The target was the ferric uptake regulation protein.

Target sequence: MASKLELICQAANIKMTPQRKVIAEVISNSSDHPDVEEIYKRANLIDPNISLATVYRTVSLLELHNLLKKLEIGDGKARYEANYSNARHHHHLIDVDSGEILEFADEELEQLKEKIAKKLGYELTDHRLELYGKKIKPE

Starting minibinder sequence: NDVEEFKKLLRKQLAKQEEIAEKMSEEYKARAEKIISQLREFLKIPDDELEFLYNKYPELAEYIKNN

Computed backbone of the complex, before any changes:
Amino acid sequence: MASKLELICQAANIKMTPQRKVIAEVISNSSDHPDVEEIYKRANLIDPNISLATVYRTVSLLELHNLLKKLEIGDGKARYEANYSNARHHHHLIDVDSGEILEFADEELEQLKEKIAKKLGYELTDHRLELYGKKIKPE
Amino acid sequence: NDVEEFKKLLRKQLAKQEEIAEKMSEEYKARAEKIISQLREFLKIPDDELEFLYNKYPELAEYIKNN
């Protein structure tokens, strides 16, 4: 069965070779925001003929088509997740001490972004938001 | 330039692994041959695309250097 990311790639007219299908499946099934080395290791377990070079070429292709979201942790290690064009509006808070990534969604935040864009005379078509913070010391 | 320096790194690591593959036990030979295959795949990438990858993924050179 084709992964969600594969179906979106096909709709964007990206040629989906067998190796690209495996890489897309790995990314689509990974909720832990893997970096490229982790994507490679997982893809290589499924198809040992997949090279690191193929993973980098595929990741770059998907980024170029805005089908991957890059998450920067602040230590030079980029992490990735699928960027579904009609996906839920979720955002990430990055713990600057541990590197932990927390997902959140907030309807008021989404409404505020649209309100600001309309105030400036624009219809909002896209956004990118990451929060960076430290844990609040417990009582 | 940056792509020529990166290709120089790839070829240096390739030569190192080829020497290992010729001189080591079958266990180390198999590991070296896998690395050789990976390095050759990078060298097959056209220069403009290789330069793009090198610049976009700054960790790539360190990964090659350390593996």
């Amino acid at each position: 069965m084709a992964s969600k990311l594969e179906l979106i790639c096909q709709a964007a007219n990206i040629k989906m070779t067998p190796q690209r299908k495996v890489i897309a499946e790995v990314i689509s099934n990974s909720s832990d925001h893997p970096d490229v080395e982790e994507i490679y290791k997982r893809a290589n377990l499924i198809d040992p003929n997949i090279s690191l070079a193929t993973v980098y070429r595929t990741v770059s292709l998907l980024e170029l088509h805005n089908l991957l979201k890059k998450l920067e942790i602040g230590d030079g290690k980029a992490r990735y997740e699928a960027n579904y064009s009609n996906a839920r509006h979720h955002h990430h808070l990055i713990d600057v001490d541990s590197g932990e990534i927390l997902e959140f969604a907030d309807e008021e935040l989404e409404q505020l972004k649209e309100k600001i864009a309309k105030k400036l005379g624009y219809e909002l078509t896209d956004h990118r938001l990451e929060l960076y913070g430290k844990k609040i010391k417990p009582e | 330039n940056d792509v020529e320096e990166f290709k120089k790194l790839l070829r240096k690591q390739l030569a190192k692994q080829e020497e290992i593959a010729e001189k080591m036990s079958e266990e180390y030979k198999a590991r070296a041959e896998k690395i050789i295959s990976q390095l050759r795949e990078f060298l097959k990438i056209p220069d403009d695309e290789l330069e793009f990858l090198y610049n976009k993924y700054p960790e790539l050179a360190e990964y090659i250097k350390n593996n």

All structures were generated by modelling, and all effects on binding were predicted from those structures rather than measured.

Trial 1 made p.Glu49Asp + p.Leu53Trp in helix 3 of the starting binder, which had no reliable pose and so no assignable contacts. Judged against this parent (the best design so far), the variant's predicted hold on the target was looser. It too lacked a dependable pose, leaving the decline unexplained.

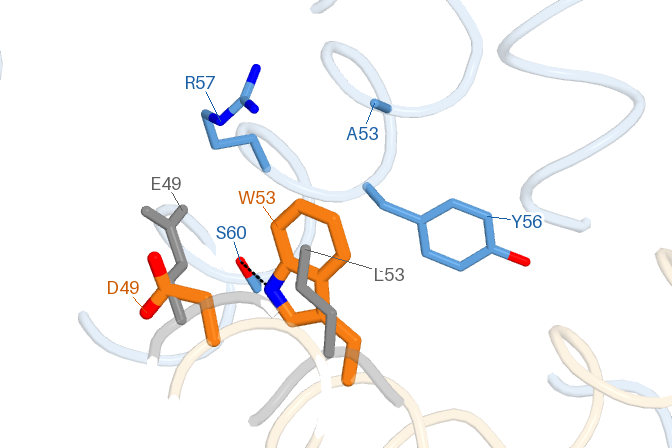
Binder p.Glu49Asp and p.Leu53Trp, with old side chains in gray, new ones in orange, and target Ala53, Tyr56, Arg57 and Ser60 in blue. In every panel, a dashed line is a polar contact in that particular model; the description keeps to bonds found in a majority of the models.

Trial 2 put p.Gln38Ile + p.Glu41Pro + p.Leu60Glu into helices 2 and 4, again with no known contacts to lose. The result was predicted to be a poorer binder than the parent. No clear pose emerged, although proline, which lacks a backbone amide hydrogen, may have disturbed helix 2.

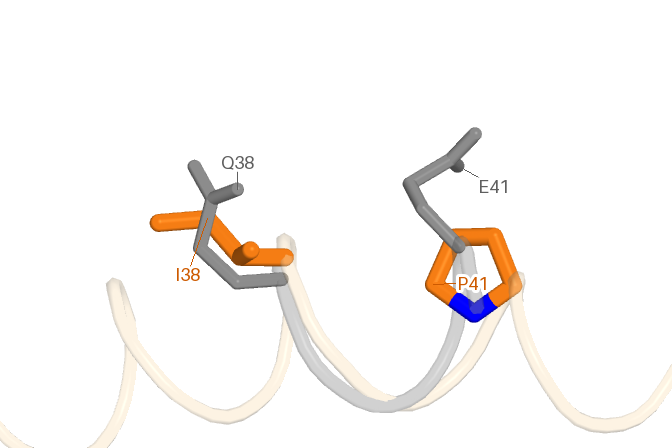
Binder p.Gln38Ile and p.Glu41Pro, with the parent superimposed on the variant's pose and no target residue near enough to draw.

Trial 3 changed helix 4, whose contacts were unknown, with p.Glu59Leu + p.Leu60Met + p.Tyr63Lys. The prediction was essentially no change in binding, and the parent stayed. The binder's placement remained uncertain.

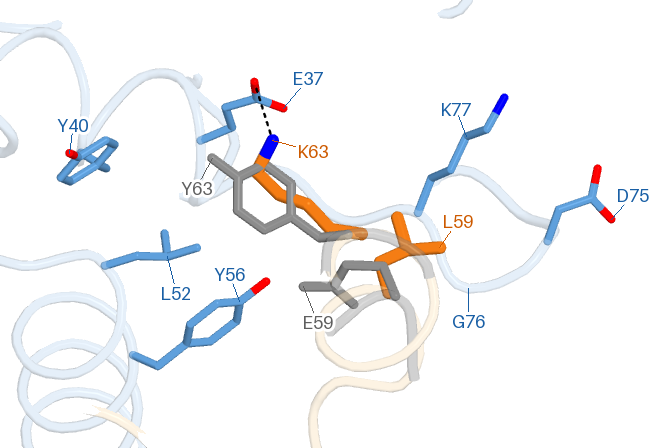
Binder p.Glu59Leu and p.Tyr63Lys, with target residues including Glu37, Tyr40, Leu52 and Tyr56.

Trial 4 introduced p.Phe52Leu + p.Leu60Glu in helices 3 and 4, where neither old residue had an established partner. With these in place, modelled binding was weaker than for the parent. There was still no trustworthy interface from which to infer a cause.

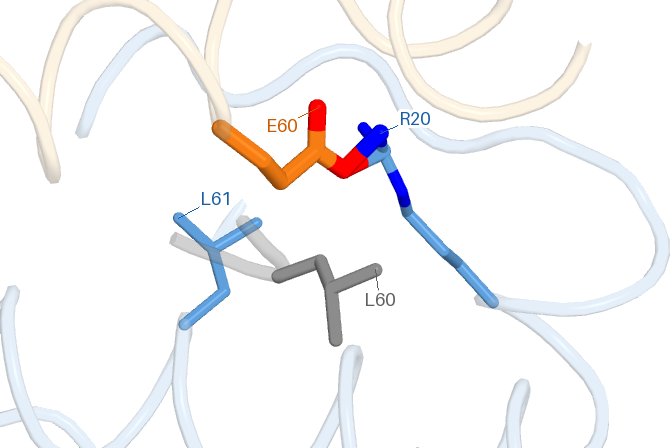
Binder p.Leu60Glu near target Arg20 and Leu61, with the parent superimposed on the variant's pose.

Trial 5 made p.Lys16Arg + p.Ser37Phe in helices 1 and 2 of the still unplaced binder. Predicted binding went sharply up, and the variant became the parent. A defined pose appeared, with binder Phe37 against target Asn49 and Ser51, while binder Arg16 made no lasting contact. The ring probably offered that target loop a broader surface than serine could, though neither replacement was tested alone.

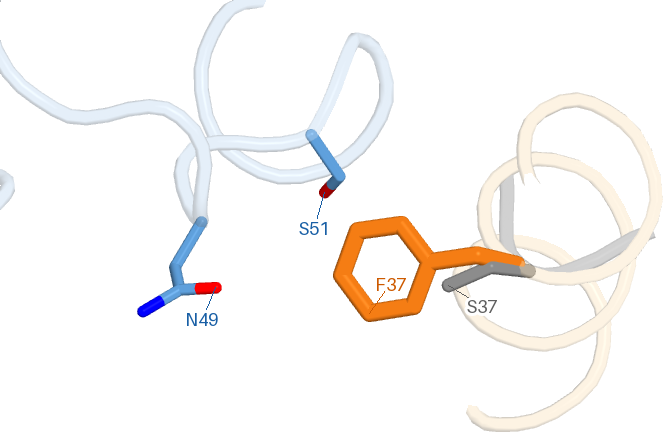
Binder p.Ser37Phe beside target Asn49 and Ser51.

Trial 6 combined p.Gln38Asn + p.Phe52Tyr + p.Glu59Gly. Binder Gln38 had rested on target Ser51 and hydrogen-bonded to target Tyr40 and the Leu52 backbone. Binder Phe52 had grazed target Ser60, and binder Glu59 had packed against and hydrogen-bonded to target Tyr56. The variant was predicted to bind better, and all three replacements were carried forward.

Binder Asn38 kept both hydrogen bonds, Tyr52 still grazed target Ser60, and binder Gly59 only brushed target Glu37 and Tyr56. Elsewhere, binder Lys34 gained a hydrogen bond to target Asn44, and binder Lys56 lost its salt bridge to target Glu63. The shorter amide may have let helix 2 settle more favorably, but the credit could not be divided.

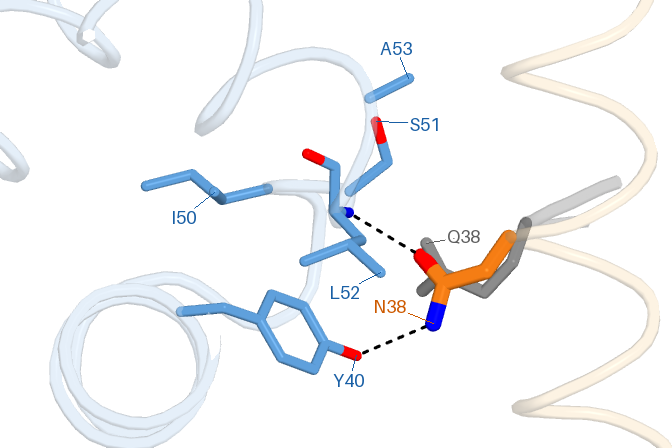
Binder p.Gln38Asn among target Tyr40, Ile50, Ser51, Leu52 and Ala53.

Trial 7 tested p.Glu49Met + p.Leu60Val. Binder Glu49 had lain against target Arg57 in a salt bridge, while binder Leu60 had met target Tyr56 through packing and a backbone hydrogen bond. Relative to the parent, the computed hold was far looser. The pose became uncertain, perhaps because methionine could not pair with arginine's charge and valine had less reach than leucine.

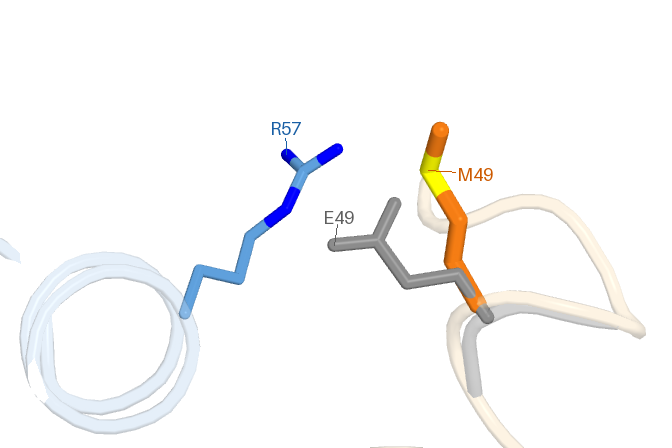
Binder p.Glu49Met near target Arg57, overlaid on the parent's pose.

Trial 8 brought in p.Leu53Lys + p.Tyr63Ala. Binder Leu53 had leaned on target Tyr56, and binder Tyr63 on target Glu37 and Leu52. The prediction indicated a much poorer binder than the parent. No reliable pose remained, plausibly because one replacement put charge into a nonpolar contact and the other removed a ring.

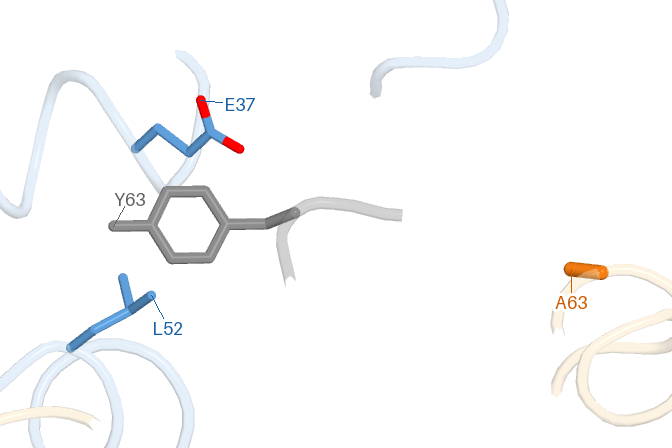
Binder p.Tyr63Ala near target Glu37 and Leu52, overlaid on the parent's pose.

Trial 9 altered helix 2 with p.Lys34Arg + p.Glu41Ser + p.Phe42Leu. Binder Lys34 had hydrogen-bonded to target Asn44, binder Glu41 had rested on target Ser51, and binder Phe42 had covered target Leu52, Ala53 and Tyr56. The computed result was a worse binder. The new arginine found no steady partner, the serine only skimmed target Ser51 and Ala53, and the leucine kept just target Ala53. These losses apparently outweighed the restored salt bridge between binder Lys56 and target Glu63.

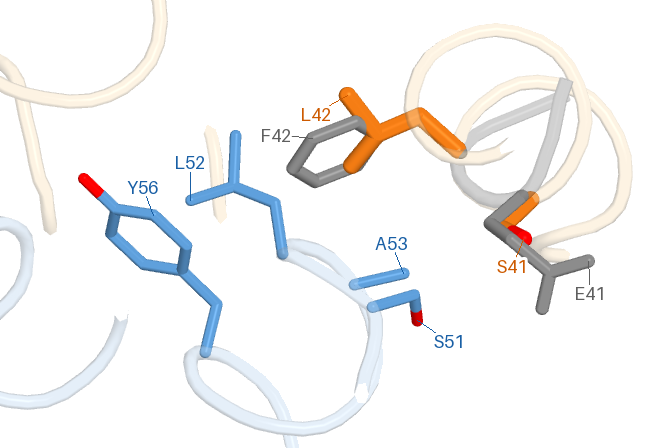
Binder p.Glu41Ser and p.Phe42Leu facing target Ser51, Leu52, Ala53 and Tyr56.

Trial 10 made p.Phe42Trp + p.Pro46Gln, exchanging the ring over target Leu52, Ala53 and Tyr56 and a loop proline that had brushed target Arg57. With this pair in place, predicted binding was weaker than for the parent. Binder Trp42 kept the ring's partners, while Gln46 had no lasting ones. Binder Leu53 reached target Arg57 and binder Lys56 engaged target Ser60 and Glu63, but binder Tyr57 left target Val59. The larger ring may have shifted the neighboring packing.

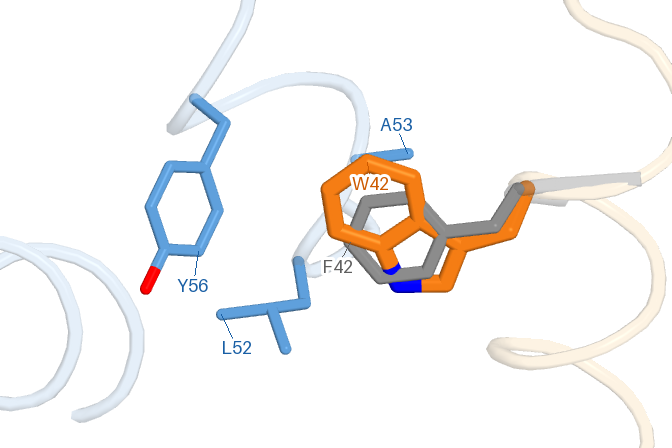
Binder p.Phe42Trp against target Leu52, Ala53 and Tyr56.

Trial 11 introduced p.Asn38Tyr + p.Leu60Trp. Binder Asn38 had hydrogen-bonded to target Tyr40 and the Leu52 backbone, and binder Leu60 had adjoined target Tyr56. Modelled binding fell far below the parent's. The variant had no dependable placement, suggesting that one or both bulky rings did not fit.

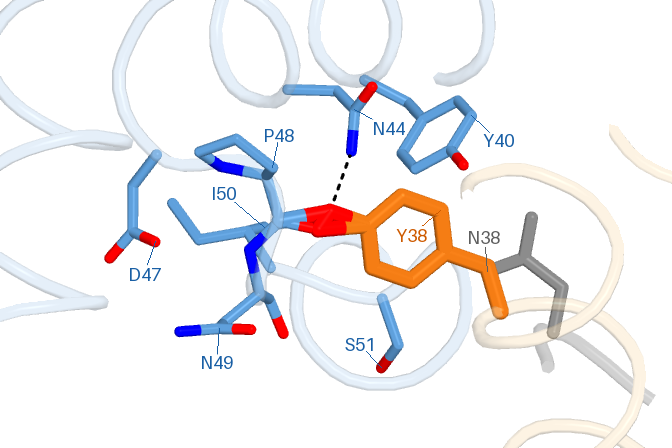
Binder p.Asn38Tyr, with target residues including Tyr40, Asn44, Ile50 and Ser51.

Trial 12 paired p.Glu41Asn + p.Tyr63Phe. Binder Glu41 had contacted target Ser51, and binder Tyr63 had contacted target Glu37 and Leu52. The variant was predicted to bind much worse. Both new residues kept those partners, so the contacts did not explain the drop. The missing charge or hydroxyl, or asparagine's low helix propensity, might have mattered.

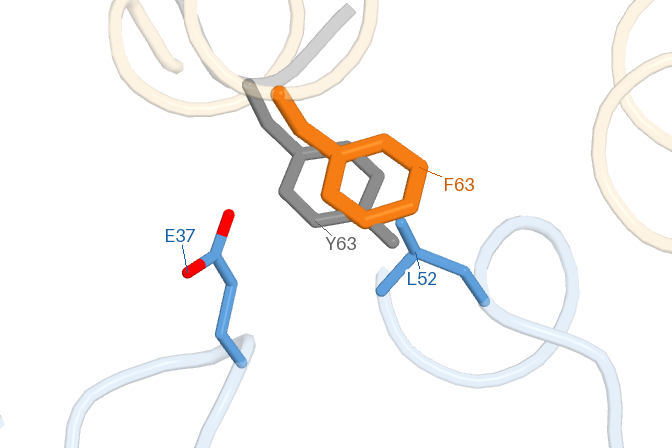
Binder p.Tyr63Phe beside target Glu37 and Leu52.

Trial 13 tested p.Phe42Tyr + p.Lys56Pro. Binder Phe42 had sat on target Leu52, Ala53 and Tyr56, whereas binder Lys56 had only grazed target Glu63 and Lys70. Compared with the parent, the expected hold was much looser. No clear pose survived. Proline may have distorted helix 3, or the added hydroxyl may have been costly to bury.

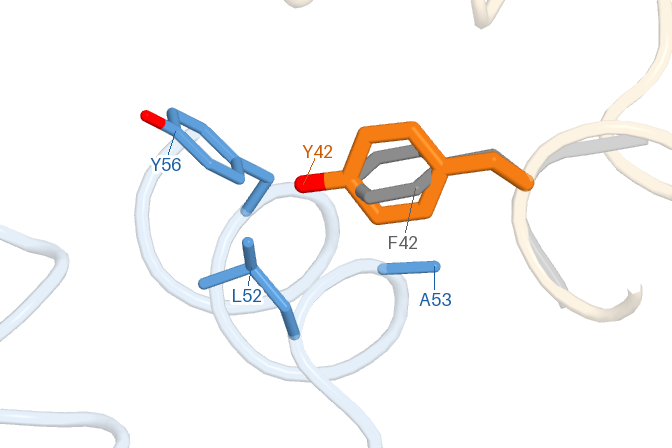
Binder p.Phe42Tyr near target Leu52, Ala53 and Tyr56, overlaid on the parent's pose.

Trial 14 exchanged aromatics through p.Phe37Tyr + p.Phe42Trp + p.Tyr57Trp. Binder Phe37 had lain on target Asn49 and Ser51, and binder Phe42 on target Leu52, Ala53 and Tyr56. Binder Tyr57, in a loop, had nestled against target Tyr56, Val59 and Ser60, hydrogen-bonding to the target's Ser60 backbone and Glu63. The variant was modelled as a poorer binder than the parent.

Binder Tyr37 added a hydrogen bond to the target's Asn49 backbone, binder Trp42 kept its partners, and binder Leu53 and Lys56 gained the contacts seen in trial 10. Binder Trp57 reached target Val36 and Tyr80 and hydrogen-bonded to target Ser60, but lost the bond to target Glu63. The additions perhaps failed to repay that loss or the cost of accommodating larger rings.

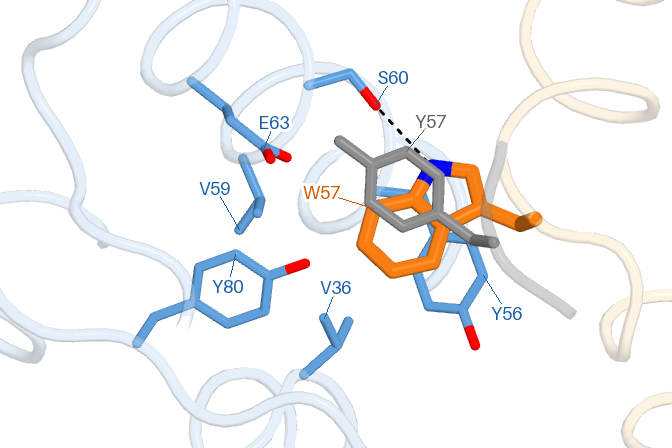
Binder p.Tyr57Trp among target Val36, Tyr56, Val59, Ser60, Glu63 and Tyr80.

Trial 15 made p.Glu41Asp + p.Tyr57Arg + p.Leu60Val. On the target, the glutamate had touched Ser51, the tyrosine had spanned the helix face from Tyr56 to Glu63, and the leucine had met Tyr56. The predicted outcome was a far worse binder. Its placement was unreliable, possibly because arginine substituted poorly for a flat ring while the other two side chains were shortened.

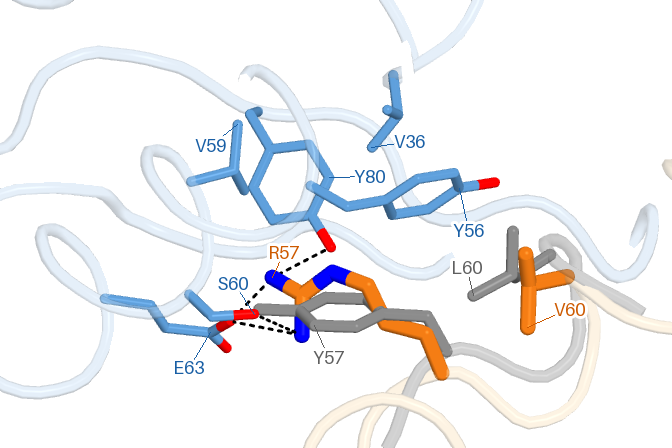
Binder p.Tyr57Arg and p.Leu60Val, with target residues including Tyr56, Val59, Ser60 and Glu63.

Trial 16 combined p.Glu41His + p.Phe42Val + p.Tyr57Arg. Together, the old residues had covered target Ser51, Leu52, Ala53, Tyr56, Val59 and Ser60 and hydrogen-bonded to target Glu63. With these replacements, computed binding was much weaker than for the parent. The pose was no longer defined, conceivably because two rings flanking target Tyr56 had gone at once.

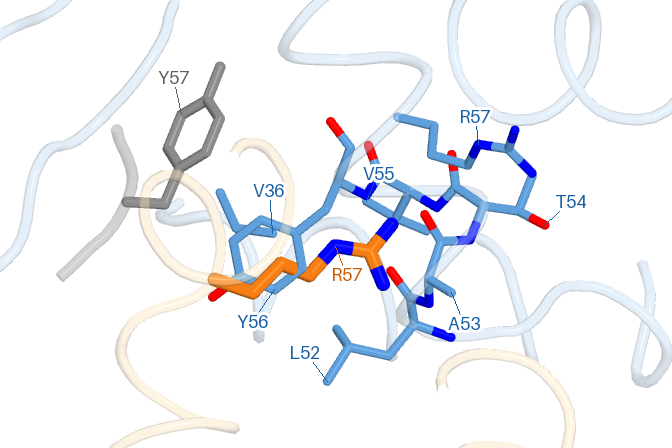
Binder p.Tyr57Arg overlaid on the parent's pose, with target Val36 and Leu52 through Arg57.

Trial 17 introduced p.Pro46Tyr + p.Tyr52Leu + p.Leu53Trp. Binder Pro46 and Tyr52 had lightly touched target Arg57 and Ser60, respectively, and binder Leu53 had pressed against target Tyr56. Predicted binding went steeply down from the parent's. No convincing pose was found. Tryptophan may have crowded target Tyr56, or losing proline may have loosened the binder's loop.

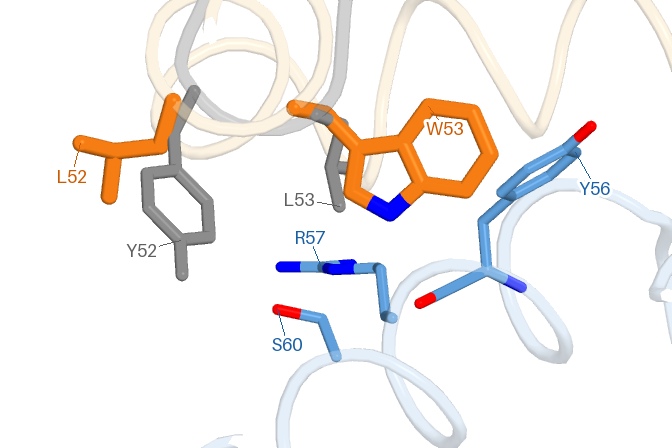
Binder p.Tyr52Leu and p.Leu53Trp near target Tyr56, Arg57 and Ser60, overlaid on the parent's pose.

Trial 18 applied p.Leu53Phe + p.Leu60His to two binder leucines that had both rested on target Tyr56. The variant was expected to bind far worse. It could not be placed reliably, hinting that rigid rings suited this space less well than aliphatic side chains.

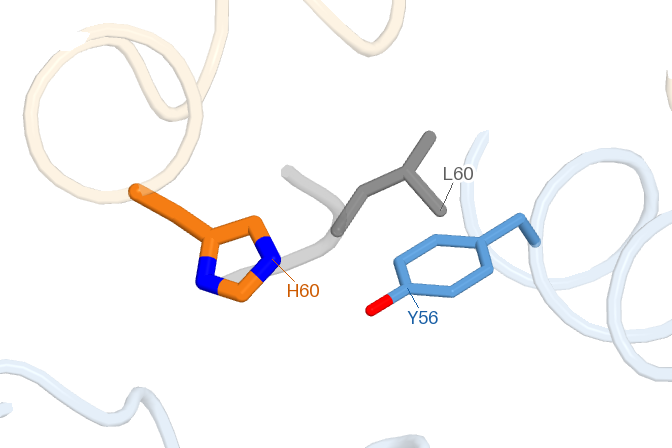
Binder p.Leu60His near target Tyr56, overlaid on the parent's pose.

Trial 19 made p.Lys23Ser + p.Glu27Lys in helices 1 and 2, where neither old residue had consistently touched the target. Judged against the parent, the predicted hold was firmer, and both replacements were kept. Neither new residue made steady contact, so any explanation, such as altered charge distribution or helix stability, remained speculative.

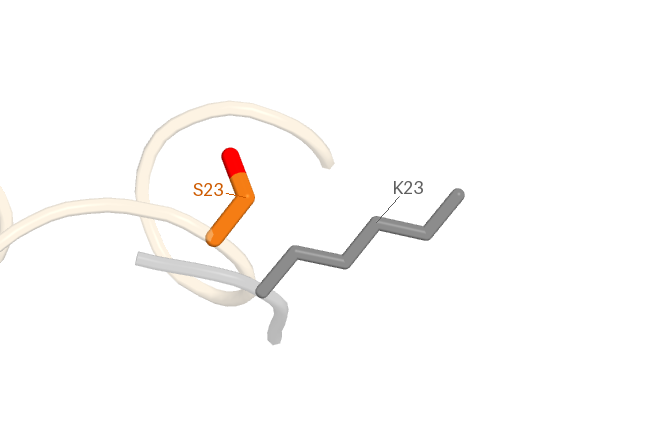
Binder p.Lys23Ser, with no target residue near enough to draw.

The best design overall carried p.Lys16Arg + p.Lys23Ser + p.Glu27Lys + p.Ser37Phe + p.Gln38Asn + p.Phe52Tyr + p.Glu59Gly. It had a confidently modelled interface and was predicted to bind far better than the start.

Final sequence: NDVEEFKKLLRKQLARQEEIAESMSEKYKARAEKIIFNLREFLKIPDDELEYLYNKYPGLAEYIKNN

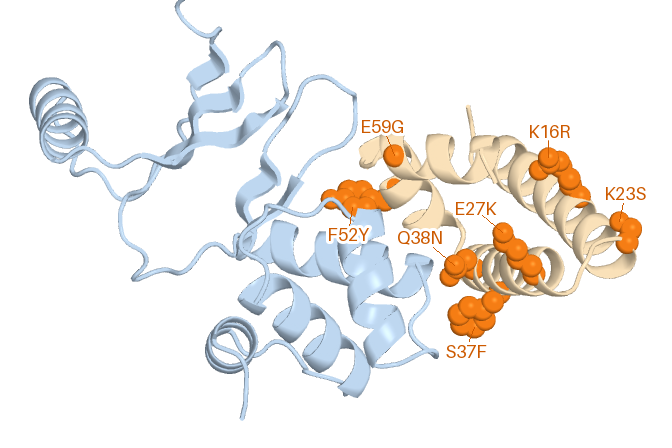
The whole final complex, with the target in pale blue, the binder in pale orange and side chains that differ from the start as orange spheres.

In helix 2 of the binder, the predictions favored an aromatic Phe37 against target Asn49 and Ser51, a compact amide at Asn38 bonding to target Tyr40 and the Leu52 backbone, and long polar Lys34 and Glu41 reaching target Asn44 and Ser51. They favored surrounding target Tyr56 with the binder's hydrophobic Phe42, Leu53, Tyr57 and Leu60, with that binder tyrosine also hydrogen-bonding to target Glu63. The binder's nonpolar Ile45 and acidic Glu49 met target Arg57, and its Tyr63 covered target Leu52.

Because replacements always came in groups, warnings about single positions remained inferences. The predictions disfavored combinations that resized or charged the side chains around target Tyr56, put a bulky ring at binder position 38, replaced binder Glu41 or Glu49, or placed proline in a helix. Overall, they favored preserving the fit around target Tyr56 over adding contacts with larger rings.